# Designing a minibinder against a Planctomycetales head decoration protein

The chemical problem at this site is to cover nonpolar side chains while accommodating the charges, polar groups and exposed backbone around them. The target, a head decoration protein from a Planctomycetales bacterium, presents this mixture mainly on strands and loops. The binder is an 87-residue helical miniprotein.

Target sequence: MTNISQTAANVALGASTTPTKIVQVGEAVTQGMPLYFATDGKWYQCDANDGVEKALVGAIALSPAATDGYALVALPATSPGRSLVNLGATLAKGEVYAISATKGAIAPIGDLSSTQFISVLGIATTTALLDFQVSISNTDKA

Starting design: DDEDDEEIEEIFEKIQEILKETLPDLAELLENFKEAAKEYDISFKGVIKNIRKVLKAFLKGVENDEQRFVLRAVIKILEDFEEDDDD

This is the structural model for those sequences.
Amino acid sequence: MTNISQTAANVALGASTTPTKIVQVGEAVTQGMPLYFATDGKWYQCDANDGVEKALVGAIALSPAATDGYALVALPATSPGRSLVNLGATLAKGEVYAISATKGAIAPIGDLSSTQFISVLGIATTTALLDFQVSISNTDKA
Amino acid sequence: DDEDDEEIEEIFEKIQEILKETLPDLAELLENFKEAAKEYDISFKGVIKNIRKVLKAFLKGVENDEQRFVLRAVIKILEDFEEDDDD
Repeated sequence: MTNISQTAANVALGASTTPTKIVQVGEAVTQGMPLYFATDGKWYQCDANDGVEKALVGAIALSPAATDGYALVALPATSPGRSLVNLGATLAKGEVYAISATKGAIAPIGDLSSTQFISVLGIATTTALLDFQVSISNTDKA
Repeated sequence: DDEDDEEIEEIFEKIQEILKETLPDLAELLENFKEAAKEYDISFKGVIKNIRKVLKAFLKGVENDEQRFVLRAVIKILEDFEEDDDD
């Protein structure tokens, strides 16, 4: 599994239409990390191999934050092209990216090893921008 | 050219028919990837290859037999399209 190499300082909004929100984090985050919303009302770093809750990506950090602090995050869109995010990495145009089994990391879908869940993050529209749209393969919450 | 676009639309329509009742969120995702490819001038051949990667990855993670069956069916459709699209 080869996680993308992100430069946090380069993470940014990719479009004026990208929905954003200020949220409280339950652990320290850096720009570009995928985050999930936990039952305690706080956001945490995703992990595709540590239970379904951590695979349910709901945001990408656009700012850093310390534990219990507040971060600006980008939100996924329901329409293509509405939520664009510069992930601070060089992407392959047309490649699909997903939540990694490494906590807080992102990988190309074809580089994922066996993870408990496949949590799609989006498709690269340029070598810098991700079209942030989410889907998860396994929802066995039984 | 334009006939290739119509063929691609037909393939995605078939994919939607197969997926929409069993894996509706995935169906929506794949439709959105097609539209992103149009908007950002991404090669449809490349998008289809990457969609196959997504479907194969989902197939590894999905335990439900019906979901696995529809995933295999869509993968087969895309594989057949890629073999025929050598023009």

All structures, and all verdicts on whether a mutation strengthens, weakens or maintains binding, come from computation rather than experiment.

In the starting model, L29 and F33 of binder helix 2 and V54, A57 and F58 of helix 3 cover target V96, I109, I118, V120 and I123. Each step mutates the current lead, meaning the best design so far, and is compared with it. Target residues are labelled as such, and all others belong to the binder.

## L26->I/L29->V

L26->I/L29->V comes out behind in the prediction and is dropped. In helix 2, L26 only grazes target S135, while L29 rests against target V120, Q133 and S135. The variant cannot be placed reliably. Valine may be too short, and both new residues are beta-branched, which suits a helix less well than leucine.

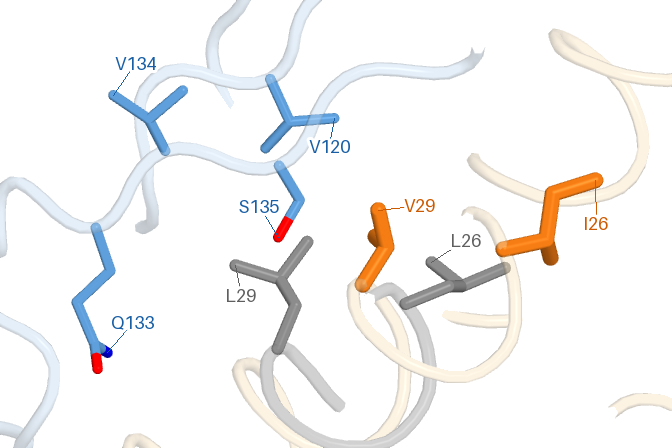
L26->I/L29->V near target V120, Q133 and S135, with old side chains gray, new ones orange and target residues blue. Throughout, dashed lines are the polar contacts of just the one model drawn; the text counts only contacts that most of the models share.

## N32->L/A36->R/F58->T

N32->L/A36->R/F58->T ranks worse and is not kept. L32 cannot make the hydrogen bond that N32 forms with target Q133. R36 gains a salt bridge to target D131 but sits near the like charge of target R82. F58 spans target I118, V120 and S135 to S137, whereas T58 only hydrogen-bonds to target S137. The binder shifts and F33 leaves target I123, so lost nonpolar burial is a plausible cause.

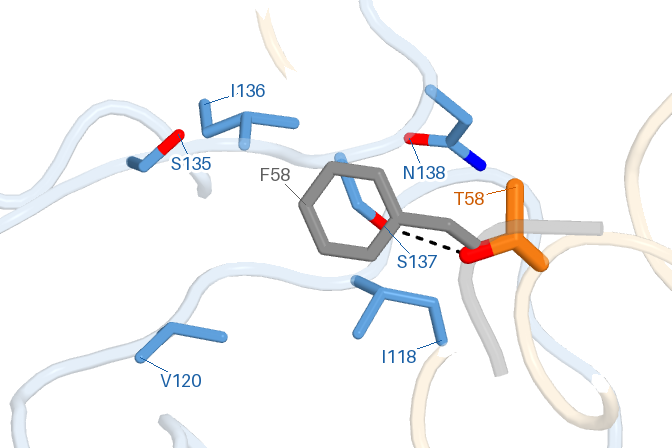
F58->T beside target I118, V120, I136 and S137.

## D25->Q/A36->L

D25->Q/A36->L is a better predicted binder and becomes the current lead. Both sites in helix 2 start with marginal contact. Q25 now lies against target D140, with a backbone hydrogen bond, and L36 reaches target P80 and D131. Removing a negative charge near an aspartate and filling space beside alanine could each help.

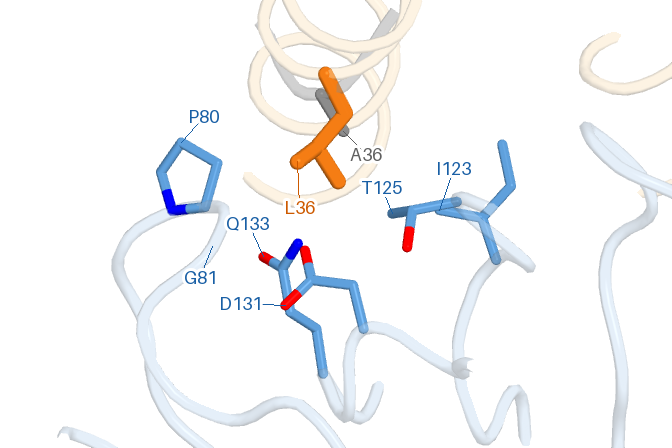
A36->L among target P80, I123 and D131.

## L29->N/N32->S

With L29->N/N32->S the design ranks far worse, gives no dependable model of the complex and is discarded. Asparagine puts a polar amide where leucine covers target V120. Serine may be too short to preserve the hydrogen bonds from N32 to target Q133 and the target T78 backbone.

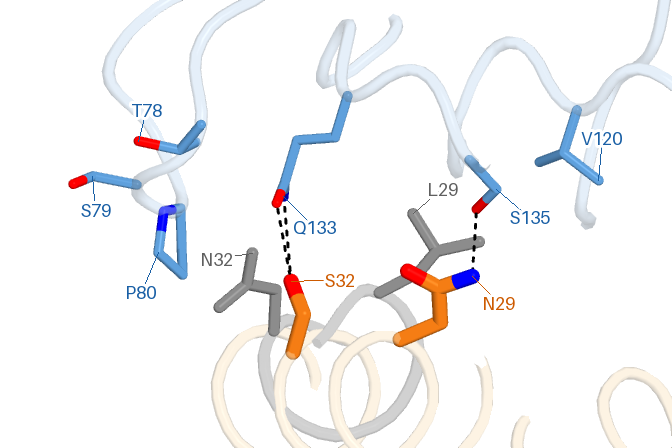
L29->N/N32->S near target T78, P80, V120 and Q133.

## K53->R/G61->K

K53->R/G61->K falls behind in the prediction, leaving the current lead in place. In helix 3, R53 preserves the salt bridge to target E95 and adds contact with target I109. K61 trades glycine's backbone hydrogen bond to target N138 for a bond to the target S114 backbone. Helix 2 also loses contact with target P80, suggesting that the binder sits differently.

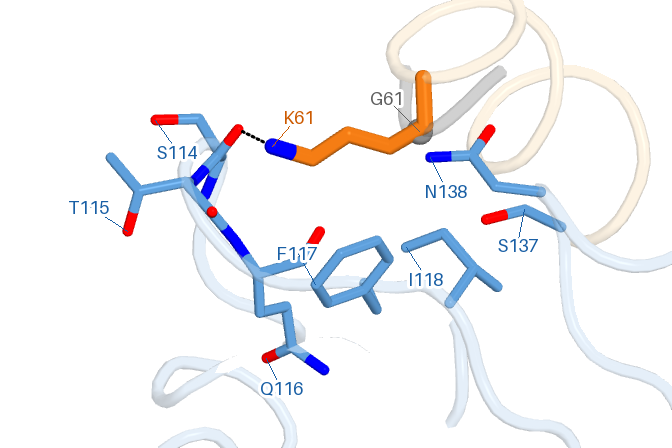
G61->K near target S114, I118 and N138.

## L29->F/A57->L

L29->F/A57->L comes out ahead in the prediction, and both mutations carry forward. F29 keeps leucine's partners and extends to target I123. L57 meets target I109 and I118, as alanine does, but with more hydrocarbon surface. Fuller coverage of the nonpolar patch probably explains the gain, though the two contributions cannot be separated.

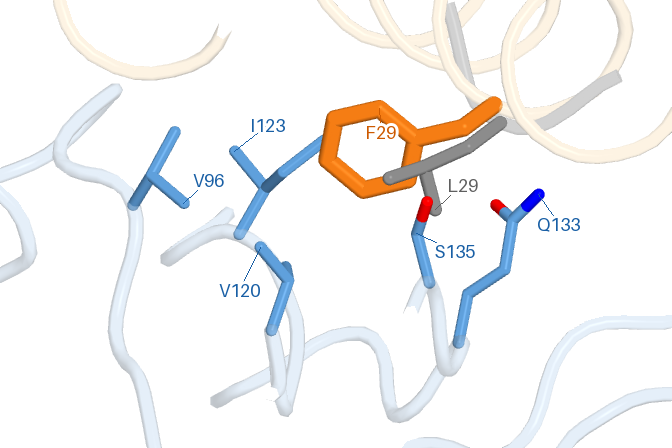
L29->F against target V120, I123, Q133 and S135.

## D41->A/V54->K/E63->F

D41->A/V54->K/E63->F is a much poorer predicted binder and is set aside, with no trustworthy binding geometry. The loop residues D41 and E63 have little or no target contact, but V54 sits against target V96 and I109. Burying a lysine charge there is the likeliest cause, although it is not tested alone.

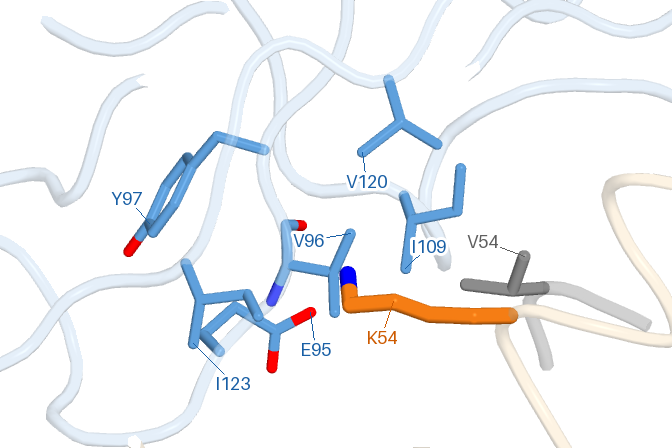
V54->K laid onto the earlier design's pose, near target V96, I109 and V120.

## E35->A/K60->A

E35->A/K60->A ranks much worse and is rejected. Position 35 in helix 2 remains peripheral, and A60 in helix 3 touches target S114 just as lysine does. Elsewhere, N32 loses hydrogen bonds to target R82 and D131, and E39 loses its salt bridge to target R82. The local contacts do not explain so large a drop.

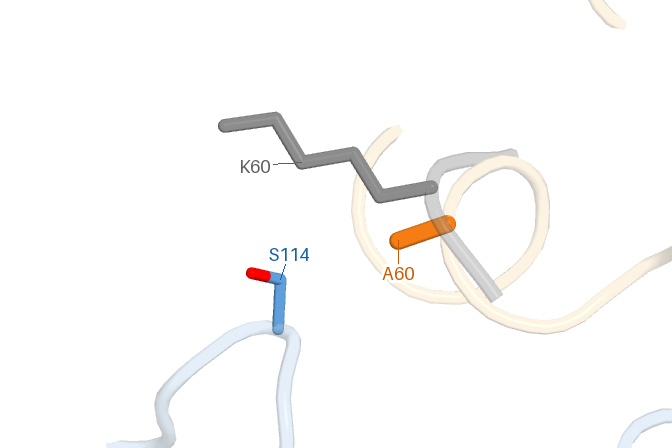
K60->A beside target S114.

## N50->Q

N50->Q alone puts the design far ahead in the prediction and gives the new current lead. N50, in helix 3, hydrogen-bonds to the backbone of target G94. Glutamine, longer by a methylene, lies along target E95 and bonds to the backbone of target V96 instead. V54 also gains contact with target V120. The extra reach seems to satisfy the strand backbone while seating the helix more closely.

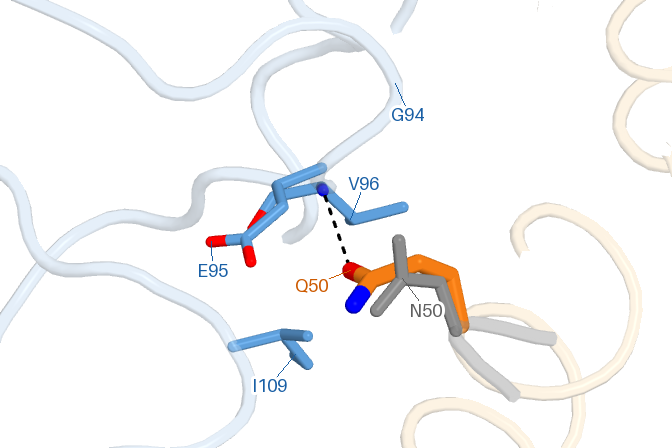
N50->Q alongside target G94, E95 and V96.

## L26->I/Y40->D

L26->I/Y40->D lands far behind in the prediction and is abandoned, with the binder's position unresolved. In the current lead, L26 and Y40 make backbone hydrogen bonds to target D140 and K93, respectively. Aspartate removes the ring that covers target T125 and may bring negative charge near target D131. However, L26->I also appears in the earlier unresolved variant, so either mutation could be responsible.

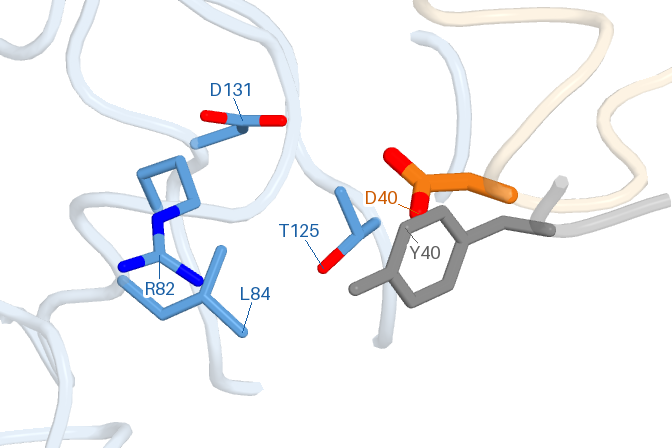
Y40->D near target R82, L84, T125 and D131.

## G61->K

On its own, G61->K ranks far worse and is not retained. Lysine hydrogen-bonds to the backbone of target S114 and Q116, but the backbone bond to target N138 disappears. L23, P24 and Q25 also lose contacts with target D140 and K141. A long side chain at the end of helix 3 apparently displaces the target's C-terminal tail, costing more than its own bonds return.

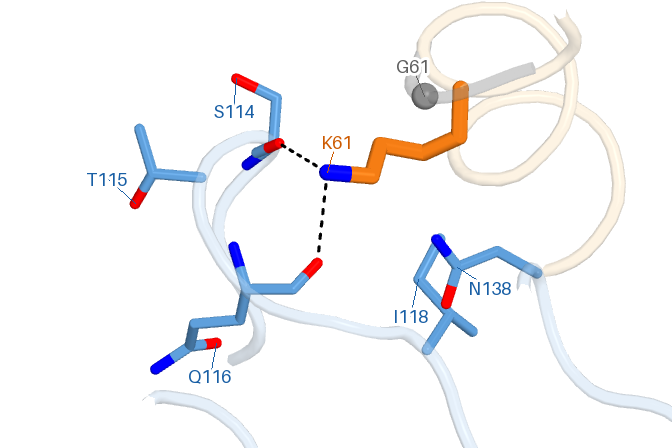
G61->K among target S114, Q116, I118 and N138.

## E35->Q/K60->D/V62->Q

E35->Q/K60->D/V62->Q ranks better and takes over as the current lead. Q35 stays at the fringe of target R82, and D60 keeps contact with target S114. In the loop after helix 3, Q62 hydrogen-bonds to target N138, which valine only brushes. That amide pairing may contribute, but no mutation is isolated, and E63 loses a bond to target Q116.

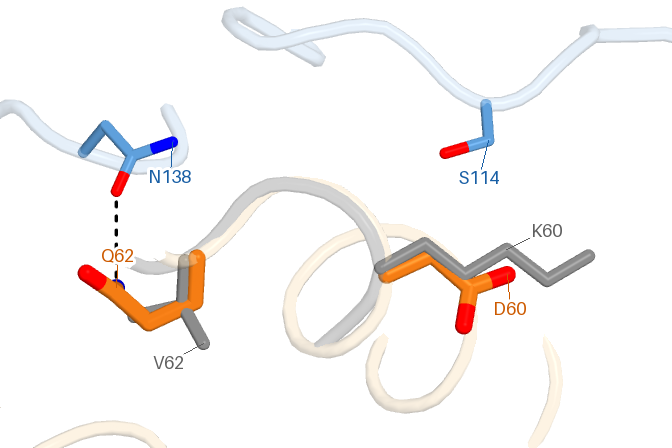
K60->D/V62->Q beside target S114 and N138.

## K53->I/G61->K/N64->R

K53->I/G61->K/N64->R yields a poorer predicted binder, so the current lead stands. I53 keeps contact with target I109, and loop position 64 has no persistent partner before or after. K61 again bonds to the backbone of target S114 and Q116, while positions 61 and 62 lose their bonds to target N138. This fits crowding of the tail.

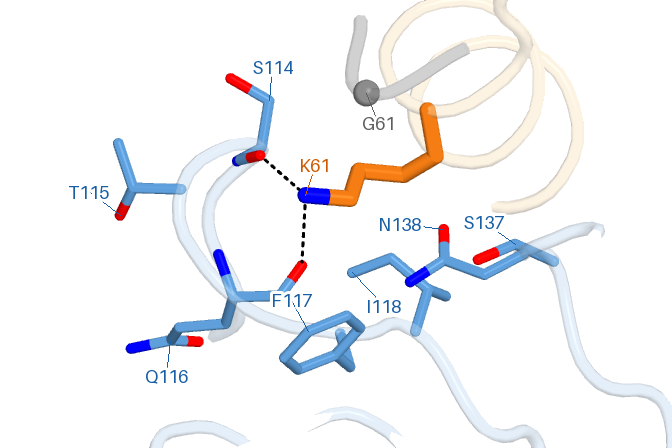
G61->K near target S114, Q116, S137 and N138.

## G46->K/Q62->E

G46->K/Q62->E comes out about level in the prediction and is not adopted. G46 in helix 3 has no steady partner, whereas K46 touches target G94 and hydrogen-bonds to the target K93 backbone. E62 gives up the bond to target N138. The changes may cancel, or both may matter little.

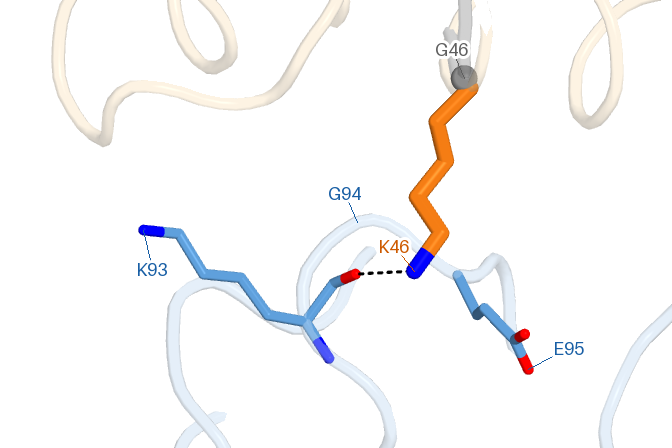
G46->K next to target K93, G94 and E95.

## E28->D/G61->K

The prediction places E28->D/G61->K far behind, and neither mutation is kept. Shortening E28 in helix 2 removes only a faint contact with target S79. K61 again swaps the backbone bond to target N138 for bonds to target S114 and Q116, and L23 and P24 lose contacts with the tail. The resemblance to G61->K alone implicates the lysine.

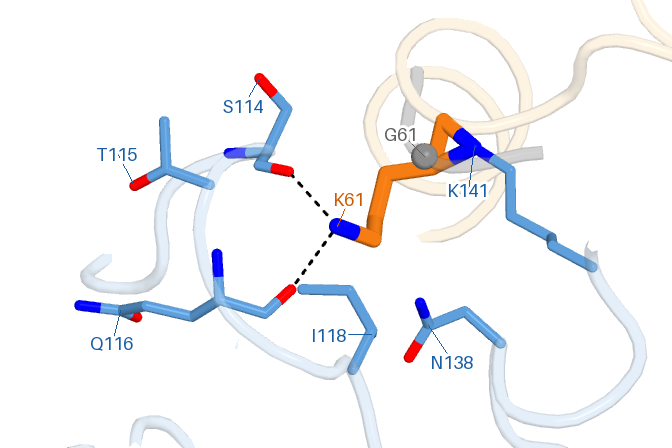
G61->K with target S114, Q116, N138 and K141.

## E21->Q/F29->S/G61->Y

E21->Q/F29->S/G61->Y ranks far worse and goes no further. In helix 1, Q21 loses the backbone hydrogen bond to target K141. S29 bonds to the target S135 backbone but no longer covers target V120 and I123. Y61 behaves much like lysine, suggesting that bulk rather than charge is the problem there. Both lost burial and a displaced tail probably contribute.

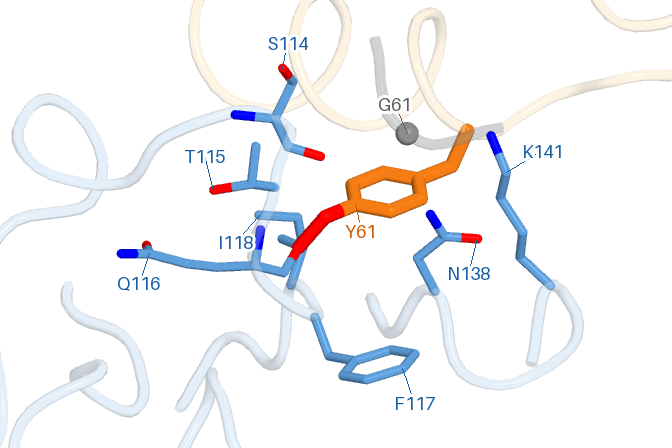
G61->Y near target S114, Q116, I118 and N138.

## E63->K

E63->K is a poorer predicted binder and is left out. The loop glutamate lightly touches target Q116 and N138, while lysine finds no lasting partner. N32 regains bonds to target R82 and D131, so the contacts offer little explanation. The charge reversal may be unfavorable near target K141.

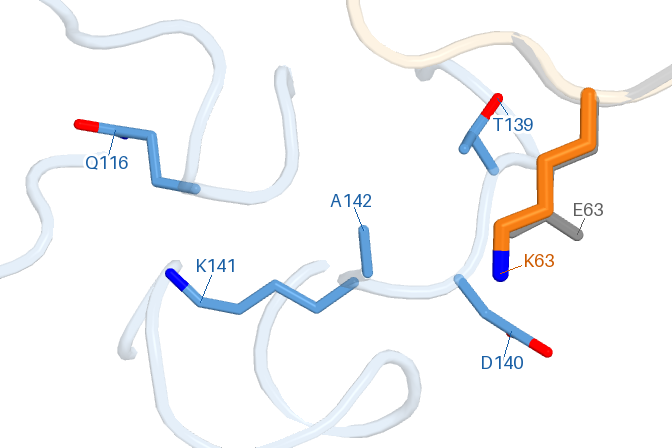
E63->K near target Q116, D140 and K141.

## N64->R

N64->R comes out behind in the prediction and is dropped. Neither side chain holds a contact with the target, so direct interactions cannot account for the result. Added positive charge or an altered loop shape may be responsible.

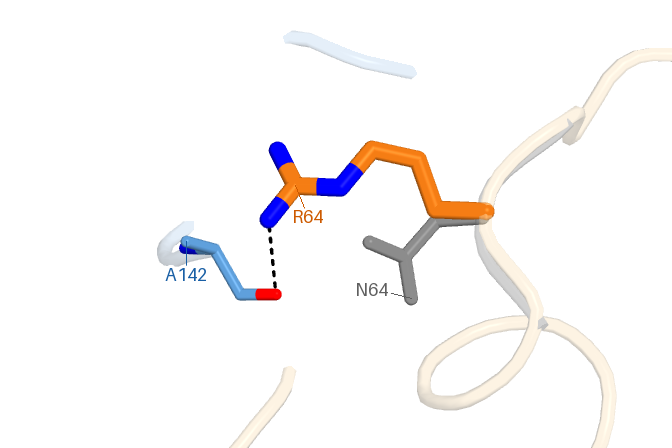
N64->R near target A142.

## The final design

The best design carries D25->Q/L29->F/E35->Q/A36->L/N50->Q/A57->L/K60->D/V62->Q. It is a far better predicted binder than the starting design, and its interface is modelled with confidence.

Final sequence: DDEDDEEIEEIFEKIQEILKETLPQLAEFLENFKQLAKEYDISFKGVIKQIRKVLKLFLDGQENDEQRFVLRAVIKILEDFEEDDDD

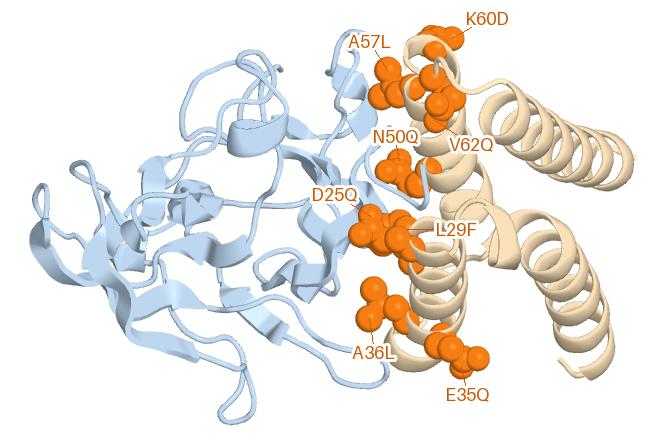
The final complex, with the target pale blue, the binder pale orange and side chains that differ from the start as orange spheres.

## What this target wants from a binder

The predictions favor a nonpolar center, with F29, F33, V54, L57 and F58 covering target V96, I109, I118, V120 and I123. L36 and Y40 extend this surface toward target T125. Designs with a smaller side chain at 29 or 58, or a charge at 54, rank worse, although each also carries other mutations.

At the rim, the best-supported choice is glutamine at 50, which reaches the target V96 backbone. Glycine at 61 is favored, apparently because it leaves room for target N138 and lets binder residues 21 to 26 hold target D140 and K141. Neutral amides at 25 and 62 accompany predicted gains, and E39 pairs with target R82.

The predictions argue against bulk at 61, positive charge at 63 or 64 and, less certainly, isoleucine at 26 or aspartate at 40. They tend not to reward new hydrogen bonds that come at the expense of the nonpolar center or the contacts with the target's tail.